Mutating an antibody against an archaeal acylphosphatase

The target is an archaeal acylphosphatase, a small enzyme that hydrolyzes acyl phosphates. The site is the exposed face of a helix, rich in basic and aromatic side chains, together with nearby loops and a strand. All structures and mutation effects here are computed rather than measured.

Target sequence: MVSKKIIVSGRVQGVFYRRFVYNYAIKLGLKGYVKNLVNGDVEIVVQGETSKINELIKECRKGPNGAYVENIELSEFEEKVFASFEIRY

Starting antibody Fv: VH: QVQLLQGGAGLLKPSETLSLTCAVYGGSFRRFDWSWIRQPPGKGLEWIGEIEPEVALGYNPSLESRISISVDTSKNQVFLRVRFVTAADTAVYFCSGMMFPTSSDLITSIWGQGTMVTVSS VL: DIVMTQSPLSLPVTPGEPASISCRSSQSSVGSSGLNLLVWYLQKPGQAPHLLIYLASKRASGVPGRFSGSGSGTDFTLKISRVEVEDVGVYYCMQDFQNVYTFGQGTKLEIK

Backbone model:
């Protein structure tokens, strides 16, 4: 059980990116959240098995149709345990 | 509970513009993805497009040049316009909403009852 | 274009018996969203459709446990373990591919 913070940069807002992440996270059994940042990036906080988190990261680099991912920044996340995966606003 | 009320029914002539409204009651308007779907008489469903209010908009490519979807967030309303209608646009038009949960595992999915639109031949 | 093909198109069933509906997409989700967002809807006579299953296998709120969804890639199945009279209607699969939603042609479930 690990937690990661993922910041995705590029053309990633206005293309249903958060819905793409939510659907993948639920399929993978991951917990956490995804939200749009004011600077145009997308923030993802994810908890679960390392192999499933790595699979989510791989899919986040592809993104949905219409997205263009320029960069993904990973960092550790130490806060609380999540019971679900949510889209935050 | 979130509820949808579709307005109007219509008989249109070819080349006119179809305009439909979906009024949303019960809150959370900005958190839904709102869609329009149509169903020609006796046939299956066809997706027209979707809007996440103030965030994102997507259209069926086969219809994109003739359609627009918009919202009025102050009135919690979703709109569909279809320009240059023909008899092929005759269908029941549904608005539909899907909201992803913020604190539970339950997706909310709601549909209007549909508006019959007939375009004369 | 993506084509979603349902089988059978007409499904007469005796109440209490199982039912199975197949949905196949003409393409796998390669090079786009990469996720099979397969949804099942039921449209009861005279009503709007309502959600049964999302993400291929997750039941929507209020959907009875006799409904189950499975599959991945291009092949998906909806099963009803014991059909009830209230289950009559047209079942549609739908998939999001490249932000375009495509419905199957529908399967009409009827009571024999």
């Amino acid at each position: 059980m690990v937690s990661k913070k993922i910041i995705v940069s590029g053309r990633v807002q206005g293309v249903f990116y958060r819905r793409f992440v939510y659907n993948y996270a639920i399929k993978l059994g991951l917990k956490g959240y995804v939200k749009n940042l004011v600077n145009g990036d997308v923030e993802i906080v994810v908890q679960g098995e390392t192999s499933k988190i790595n699979e989510l990261i791989k899919e986040c680099r592809k993104g949905p149709n219409g997205a263009y991912v320029e960069n993904i920044e990973l960092s550790e996340f130490e806060e609380k345990v999540f019971a679900s995966f949510e889209i935050r606003y | 509970q979130v509820q949808l009320l579709q307005g109007g029914a219509g008989l249109l002539k070819p080349s006119e513009t179809l305009s439909l409204t979906c009024a949303v009651y019960g809150g959370s308007f900005r958190r839904f993805d709102w869609s329009w779907i149509r169903q020609p008489p006796g046939k299956g469903l066809e997706w027209i497009g979707e809007i996440e209010p103030e965030v994102a908009l997507g259209y069926n490519p086969s219809l994109e040049s003739r359609i627009s979807i918009s919202v009025d967030t102050s009135k919690n309303q979703v709109f569909l316009r279809v320009r240059f209608v023909t008899a092929a646009d005759t269908a029941v038009y549904f608005c539909s909403g899907m909201m992803f949960p913020t604190s539970s595992d339950l997706i909310t999915s709601i549909w209007g009852q549909g508006t019959m639109v007939t375009v004369s031949s | 274009d993506i084509v979603m093909t349902q089988s059978p198109l007409s499904l007469p069933v005796t109440p209490g018996e199982p039912a199975s509906i197949s949905c196949r997409s003409s393409q796998s989700s390669v090079g786009s969203s990469g996720l099979n967002l397969l949804v099942w809807y039921l449209q009861k006579p005279g009503q709007a459709p309502h959600l049964l299953i999302y993400l291929a296998s997750k039941r929507a709120s209020g959907v009875p446990g006799r409904f189950s969804g499975s599959g991945s890639g291009t092949d998906f199945t909806l099963k009803i373990s014991r059909v009830e009279v209230e289950d009559v209607g047209v079942y549609y699969c739908m998939q999001d591919f490249q932000n375009v939603y495509t419905f199957g042609q529908g399967t009409k479930l009827e009571i024999k």

Numbering is sequential along each chain. At the start, heavy-chain Asp33 and Glu50 form salt bridges with target Arg19, and heavy-chain Glu52 pairs with target Arg18. The light chain lies along target Asn23, Tyr24, Ile26 and Lys27. This design is the initial running best, and each mutant is built from the running best and compared with it.

The first mutant changes heavy-chain threonine 102 to arginine in CDR-H3, where the threonine grazes target Glu86 and Ile87. With this mutation, predicted affinity stays about where it was. Arg102 forms a salt bridge with target Glu86, while light-chain Leu55 loses its backbone hydrogen bond to target Lys27, perhaps offsetting the gain. Like any tie, it is not carried forward.

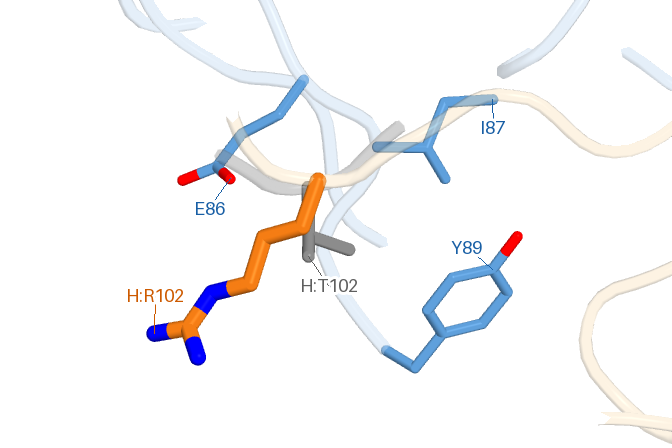
Heavy-chain threonine 102 (gray) to arginine (orange), with target Glu86, Ile87 and Tyr89 in blue. Here and below, any dashes link polar atoms that lie close in one sampled model; a bond that most other predictions lack is treated as absent in the text.

Changing heavy-chain aspartate 33 to proline replaces the CDR-H1 partner of target Arg19. Following this mutation, the antibody is predicted to bind less tightly. No reliable pose emerges, but proline may distort the backbone while offering little in place of the salt bridge.

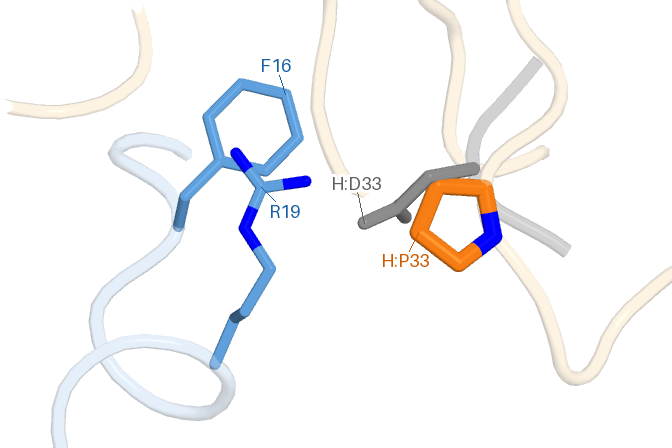
Heavy-chain aspartate 33 to proline, with target Phe16 and Arg19.

The next mutant takes heavy-chain glycine 58 to histidine in CDR-H2, where the glycine just reaches target Phe16. The mutation is predicted to be neutral for binding. The ring's placement is uncertain, so contacts cannot explain the tie.

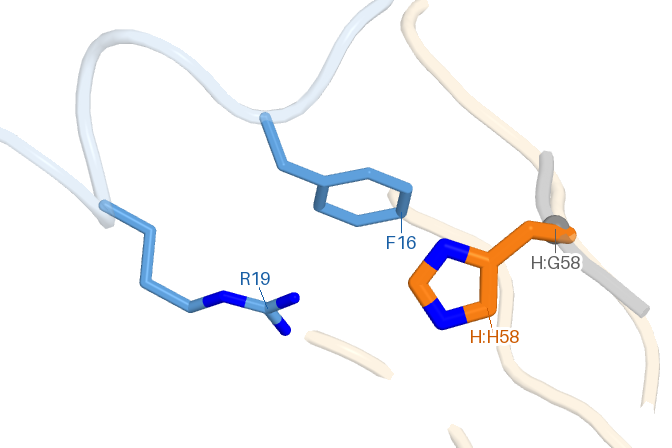
Heavy-chain glycine 58 to histidine, with target Phe16 and Arg19.

Heavy-chain arginine 31 to asparagine comes together with heavy-chain aspartate 33 to arginine. Arg31 rests against target Tyr89, and Asp33 pairs with target Arg19. It would seem that these mutations leave predicted affinity lower. The pose is unresolved; repulsion between the new arginine and target Arg19 is plausible, though neither mutation is tested alone.

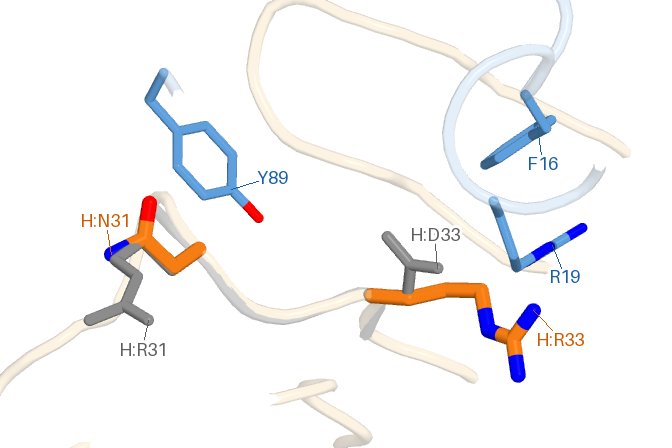
Heavy-chain arginine 31 to asparagine and aspartate 33 to arginine, laid onto the earlier design's pose, with target Phe16, Arg19 and Tyr89.

Another mutant combines light-chain leucine 55 to valine with light-chain glutamine 98 to leucine. Leu55, in CDR-L2, contacts target Asn23, Ile26 and Lys27, while Gln98, in CDR-L3, meets target Asn65. Against the target, this mutant is predicted to perform on par with the running best. Its contacts are uncertain, but the pair appears tolerated.

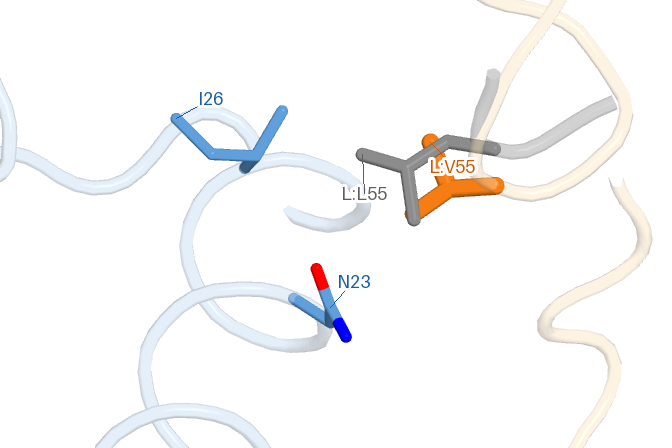
Light-chain leucine 55 to valine, with target Asn23 and Ile26.

Next come heavy-chain arginine 31 to tyrosine, light-chain leucine 55 to threonine and light-chain asparagine 99 to isoleucine. Arg31 touches target Tyr89, Leu55 lies on the helix, and Asn99 skims target Val15, Arg19, Pro64 and Asn65. Given these mutations, predicted binding drops. Without a dependable pose or single mutants, the cause stays open.

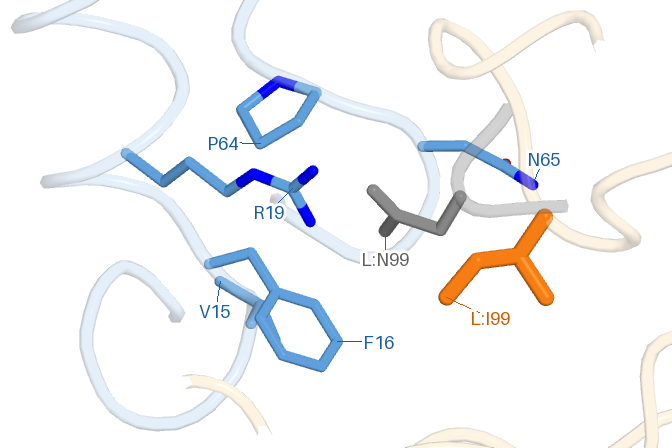
Light-chain asparagine 99 to isoleucine, with target Val15, Phe16, Arg19, Pro64 and Asn65.

Heavy-chain glutamate 50 to tryptophan is paired with heavy-chain threonine 102 to lysine. Glu50, in CDR-H2, lies against target Phe16 and bridges to Arg19, whereas Thr102 only brushes the strand. With these mutations, predicted affinity falls. The pose is unclear, but position 102 tolerates arginine, so suspicion rests on trading the glutamate's charge for a bulky ring.

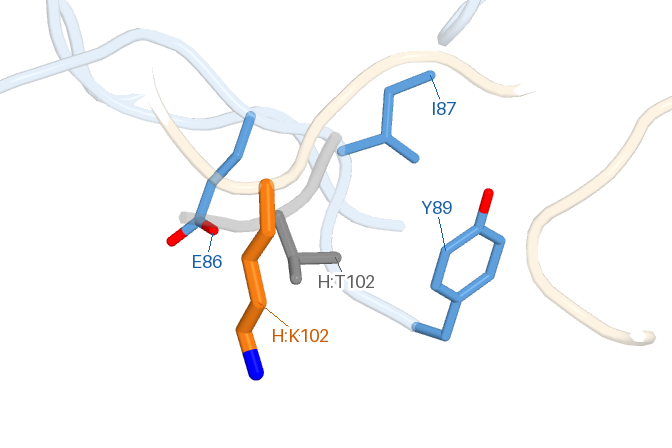
Heavy-chain threonine 102 to lysine, with target Glu86, Ile87 and Tyr89.

The following mutant joins heavy-chain serine 103 to glycine with light-chain tyrosine 101 to aspartate. Ser103 grazes target Ser84 and Glu86, and Tyr101 hydrogen-bonds to target Arg19. The pair is computed to be neutral for binding. The new contacts cannot be read reliably, though the tie suggests the tyrosine is replaceable here.

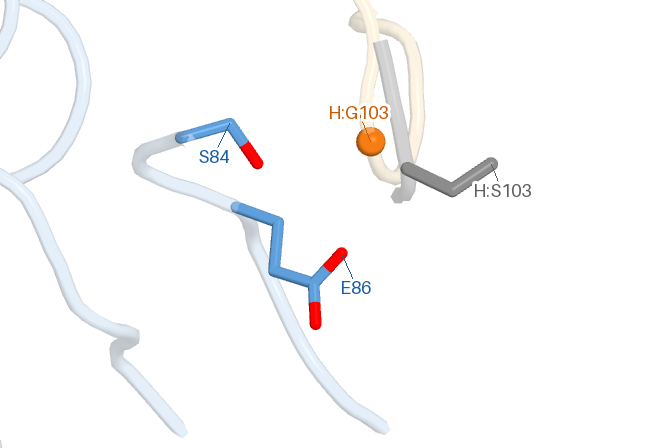
Heavy-chain serine 103 to glycine, with target Ser84 and Glu86.

Changing light-chain serine 33 to lysine alters a CDR-L1 residue in faint contact with target Tyr24 and Glu59. It would seem that this leaves predicted affinity where it was. The lysine finds no lasting partner. Light-chain Asn99 gains a hydrogen bond to the target Val15 backbone while light-chain Leu55 loses its bond to target Lys27, possibly an even trade.

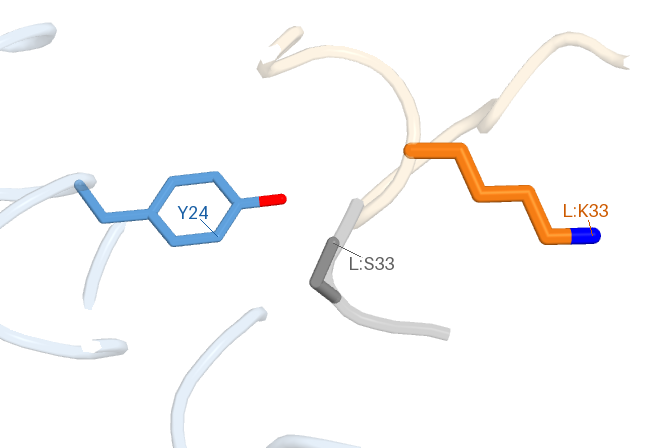
Light-chain serine 33 to lysine, with the old binder laid onto the new pose beside target Tyr24.

Heavy-chain glutamate 50 to phenylalanine accompanies light-chain leucine 35 to isoleucine. Glu50 engages target Phe16 and Arg19, and Leu35, in CDR-L1, leans on target Asn23, Tyr24 and Lys27. This mutant is predicted to perform worse than the running best. No trustworthy pose results, but an aromatic at position 50 again coincides with a loss, hinting that the glutamate matters.

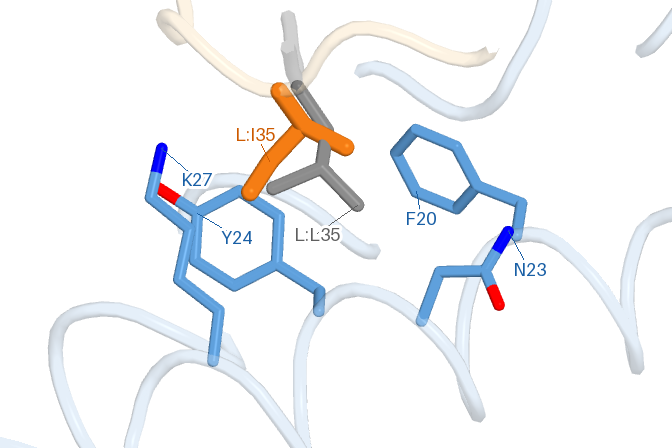
Light-chain leucine 35 to isoleucine, with target Phe20, Asn23, Tyr24 and Lys27.

Light-chain leucine 35 to glutamate changes only that neighbor of target Asn23, Tyr24 and Lys27. Predicted binding, given this mutation, stays level. Glu35 still lies against target Lys27, without a salt bridge, and light-chain Leu55 loses its backbone bond to that lysine. The leucine's broader packing apparently adds little.

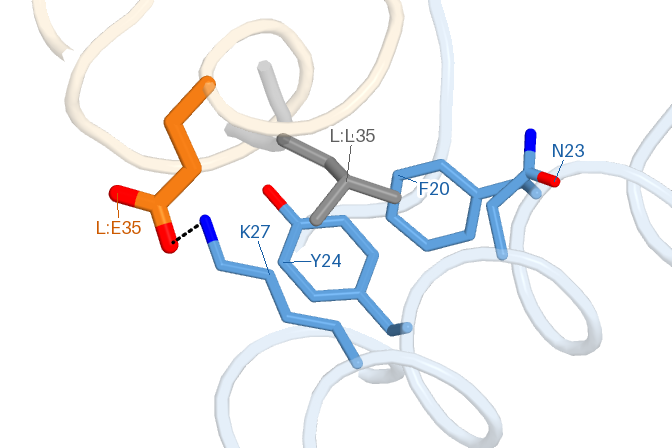
Light-chain leucine 35 to glutamate, with target Phe20, Asn23, Tyr24 and Lys27.

Next come heavy-chain phenylalanine 100 to tyrosine, light-chain serine 33 to glycine and light-chain aspartate 96 to leucine. Phe100, in CDR-H3, sits among target Arg19, Tyr22 and Ile87; Ser33 skims target Tyr24 and Glu59; and Asp96, in CDR-L3, just reaches target Arg19. With these mutations, predicted affinity rises sharply, and this mutant becomes the running best.

Tyr100 keeps the same neighbors, Gly33 grazes target Glu59 and Lys62, and Leu96 now presses against target Arg19. Light-chain Gln98 and Asn99 gain hydrogen bonds to the target backbone at Asn65 and Val15, respectively, while light-chain Leu55 loses its bond to target Lys27. Leucine may suit the arginine's hydrocarbon stem, and glycine may let CDR-L1 relax, but the credit belongs to the set.

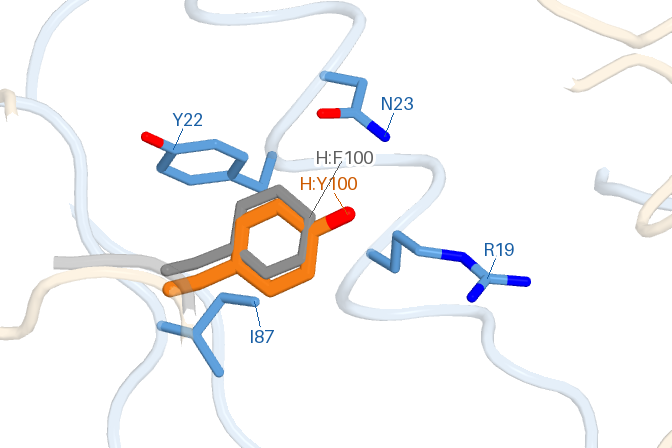
Heavy-chain phenylalanine 100 to tyrosine, with target Arg19, Tyr22, Asn23 and Ile87.

Light-chain asparagine 36 to aspartate alters a CDR-L1 residue that scarcely meets target Lys27. Following this mutation, the antibody is expected to bind more tightly, and the aspartate joins the running best. Asp36 settles against target Phe20 and Tyr24, hydrogen-bonding to the latter. Light-chain Leu35 leaves target Asn23 and Tyr24, while its backbone and that of light-chain Gly33 bond to target Lys27. A carboxylate is a strong hydrogen-bond acceptor, which may help reseat the loop.

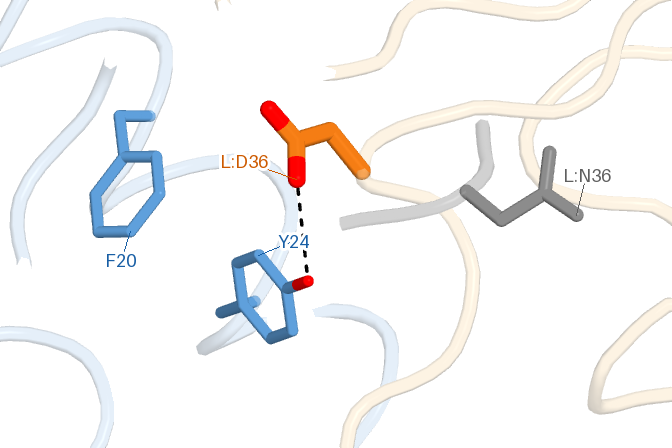
Light-chain asparagine 36 to aspartate, with target Phe20 and Tyr24.

Another mutant combines heavy-chain aspartate 105 to leucine, light-chain leucine 55 to phenylalanine and light-chain leucine 96 to glutamine. Asp105 brushes target Tyr22 and Ser84, Leu55 touches target Ile26, and Leu96 lies against target Arg19. The combination is predicted to be strongly unfavorable for binding. With no dependable pose, crowding at position 55 and lost nonpolar packing at 96 are only possibilities.

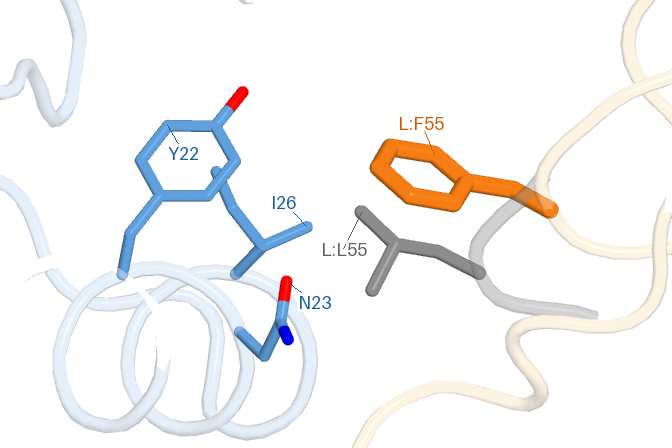
Light-chain leucine 55 to phenylalanine, with target Tyr22, Asn23 and Ile26.

Heavy-chain arginine 31 to histidine comes with heavy-chain aspartate 33 to tyrosine. The old residues still rest on target Tyr89 and pair with target Arg19, respectively. It would seem that these mutations leave predicted affinity higher, and both are kept. His31 retains the Tyr89 contact, while Tyr33 exchanges the salt bridge for packing against target Phe16 and Arg19. With heavy-chain Glu50 still supplying a countercharge, a ring may be more useful than another acid, although the histidine could also contribute.

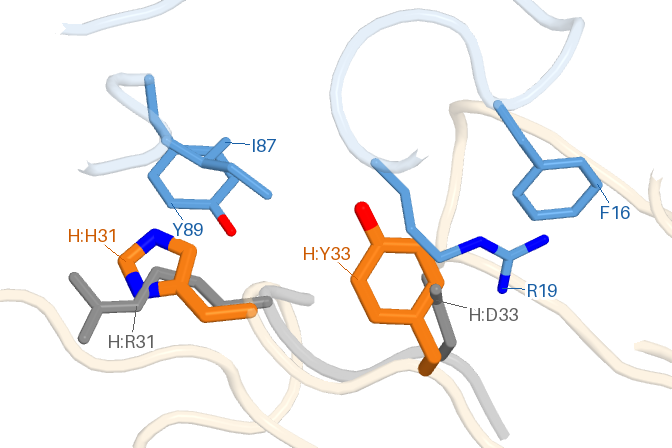
Heavy-chain arginine 31 to histidine and aspartate 33 to tyrosine, with target Phe16, Arg19, Ile87 and Tyr89.

This mutant is the overall best, carrying heavy-chain His31, Tyr33 and Tyr100 and light-chain Gly33, Asp36 and Leu96. Its predicted binding is far better than the starting design's, with moderate confidence in the modelled interface.

Final sequence: VH: QVQLLQGGAGLLKPSETLSLTCAVYGGSFRHFYWSWIRQPPGKGLEWIGEIEPEVALGYNPSLESRISISVDTSKNQVFLRVRFVTAADTAVYFCSGMMYPTSSDLITSIWGQGTMVTVSS VL: DIVMTQSPLSLPVTPGEPASISCRSSQSSVGSGGLDLLVWYLQKPGQAPHLLIYLASKRASGVPGRFSGSGSGTDFTLKISRVEVEDVGVYYCMQLFQNVYTFGQGTKLEIK

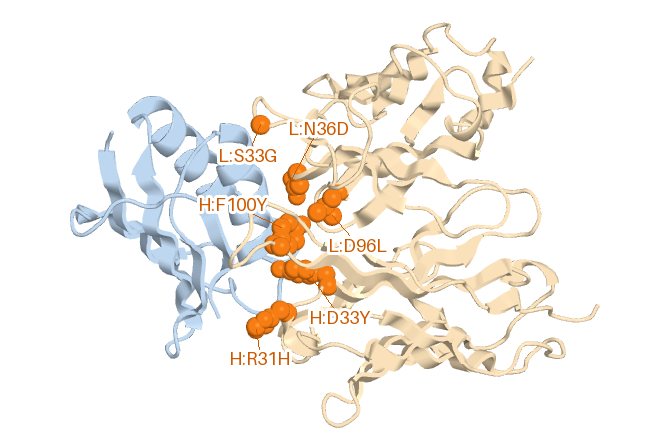
The final complex, with the target pale blue, the antibody pale orange and the side chains that differ from the start as orange spheres.

The predictions favor a binder that surrounds target Arg19 and Phe16 with mixed chemistry: an acid at heavy-chain 50, aromatic rings at heavy-chain 33 and 100, leucine at light-chain 96 and a hydrogen-bonding side chain at light-chain 99. Heavy-chain Glu52 pairs with target Arg18, though it is never varied. Along the helix, they favor aspartate at light-chain 36 facing target Tyr24, a CDR-L1 backbone that reaches target Lys27, and a modest aliphatic residue at light-chain 55 beside target Ile26.

They disfavor aromatics at heavy-chain 50, proline or arginine at heavy-chain 33, and possibly a large ring at light-chain 55 or a polar residue at light-chain 96. Extra charges at the rim bring no predicted gain. Most of these preferences come from combined mutations, so they are firmer as a pattern than as rules for single positions.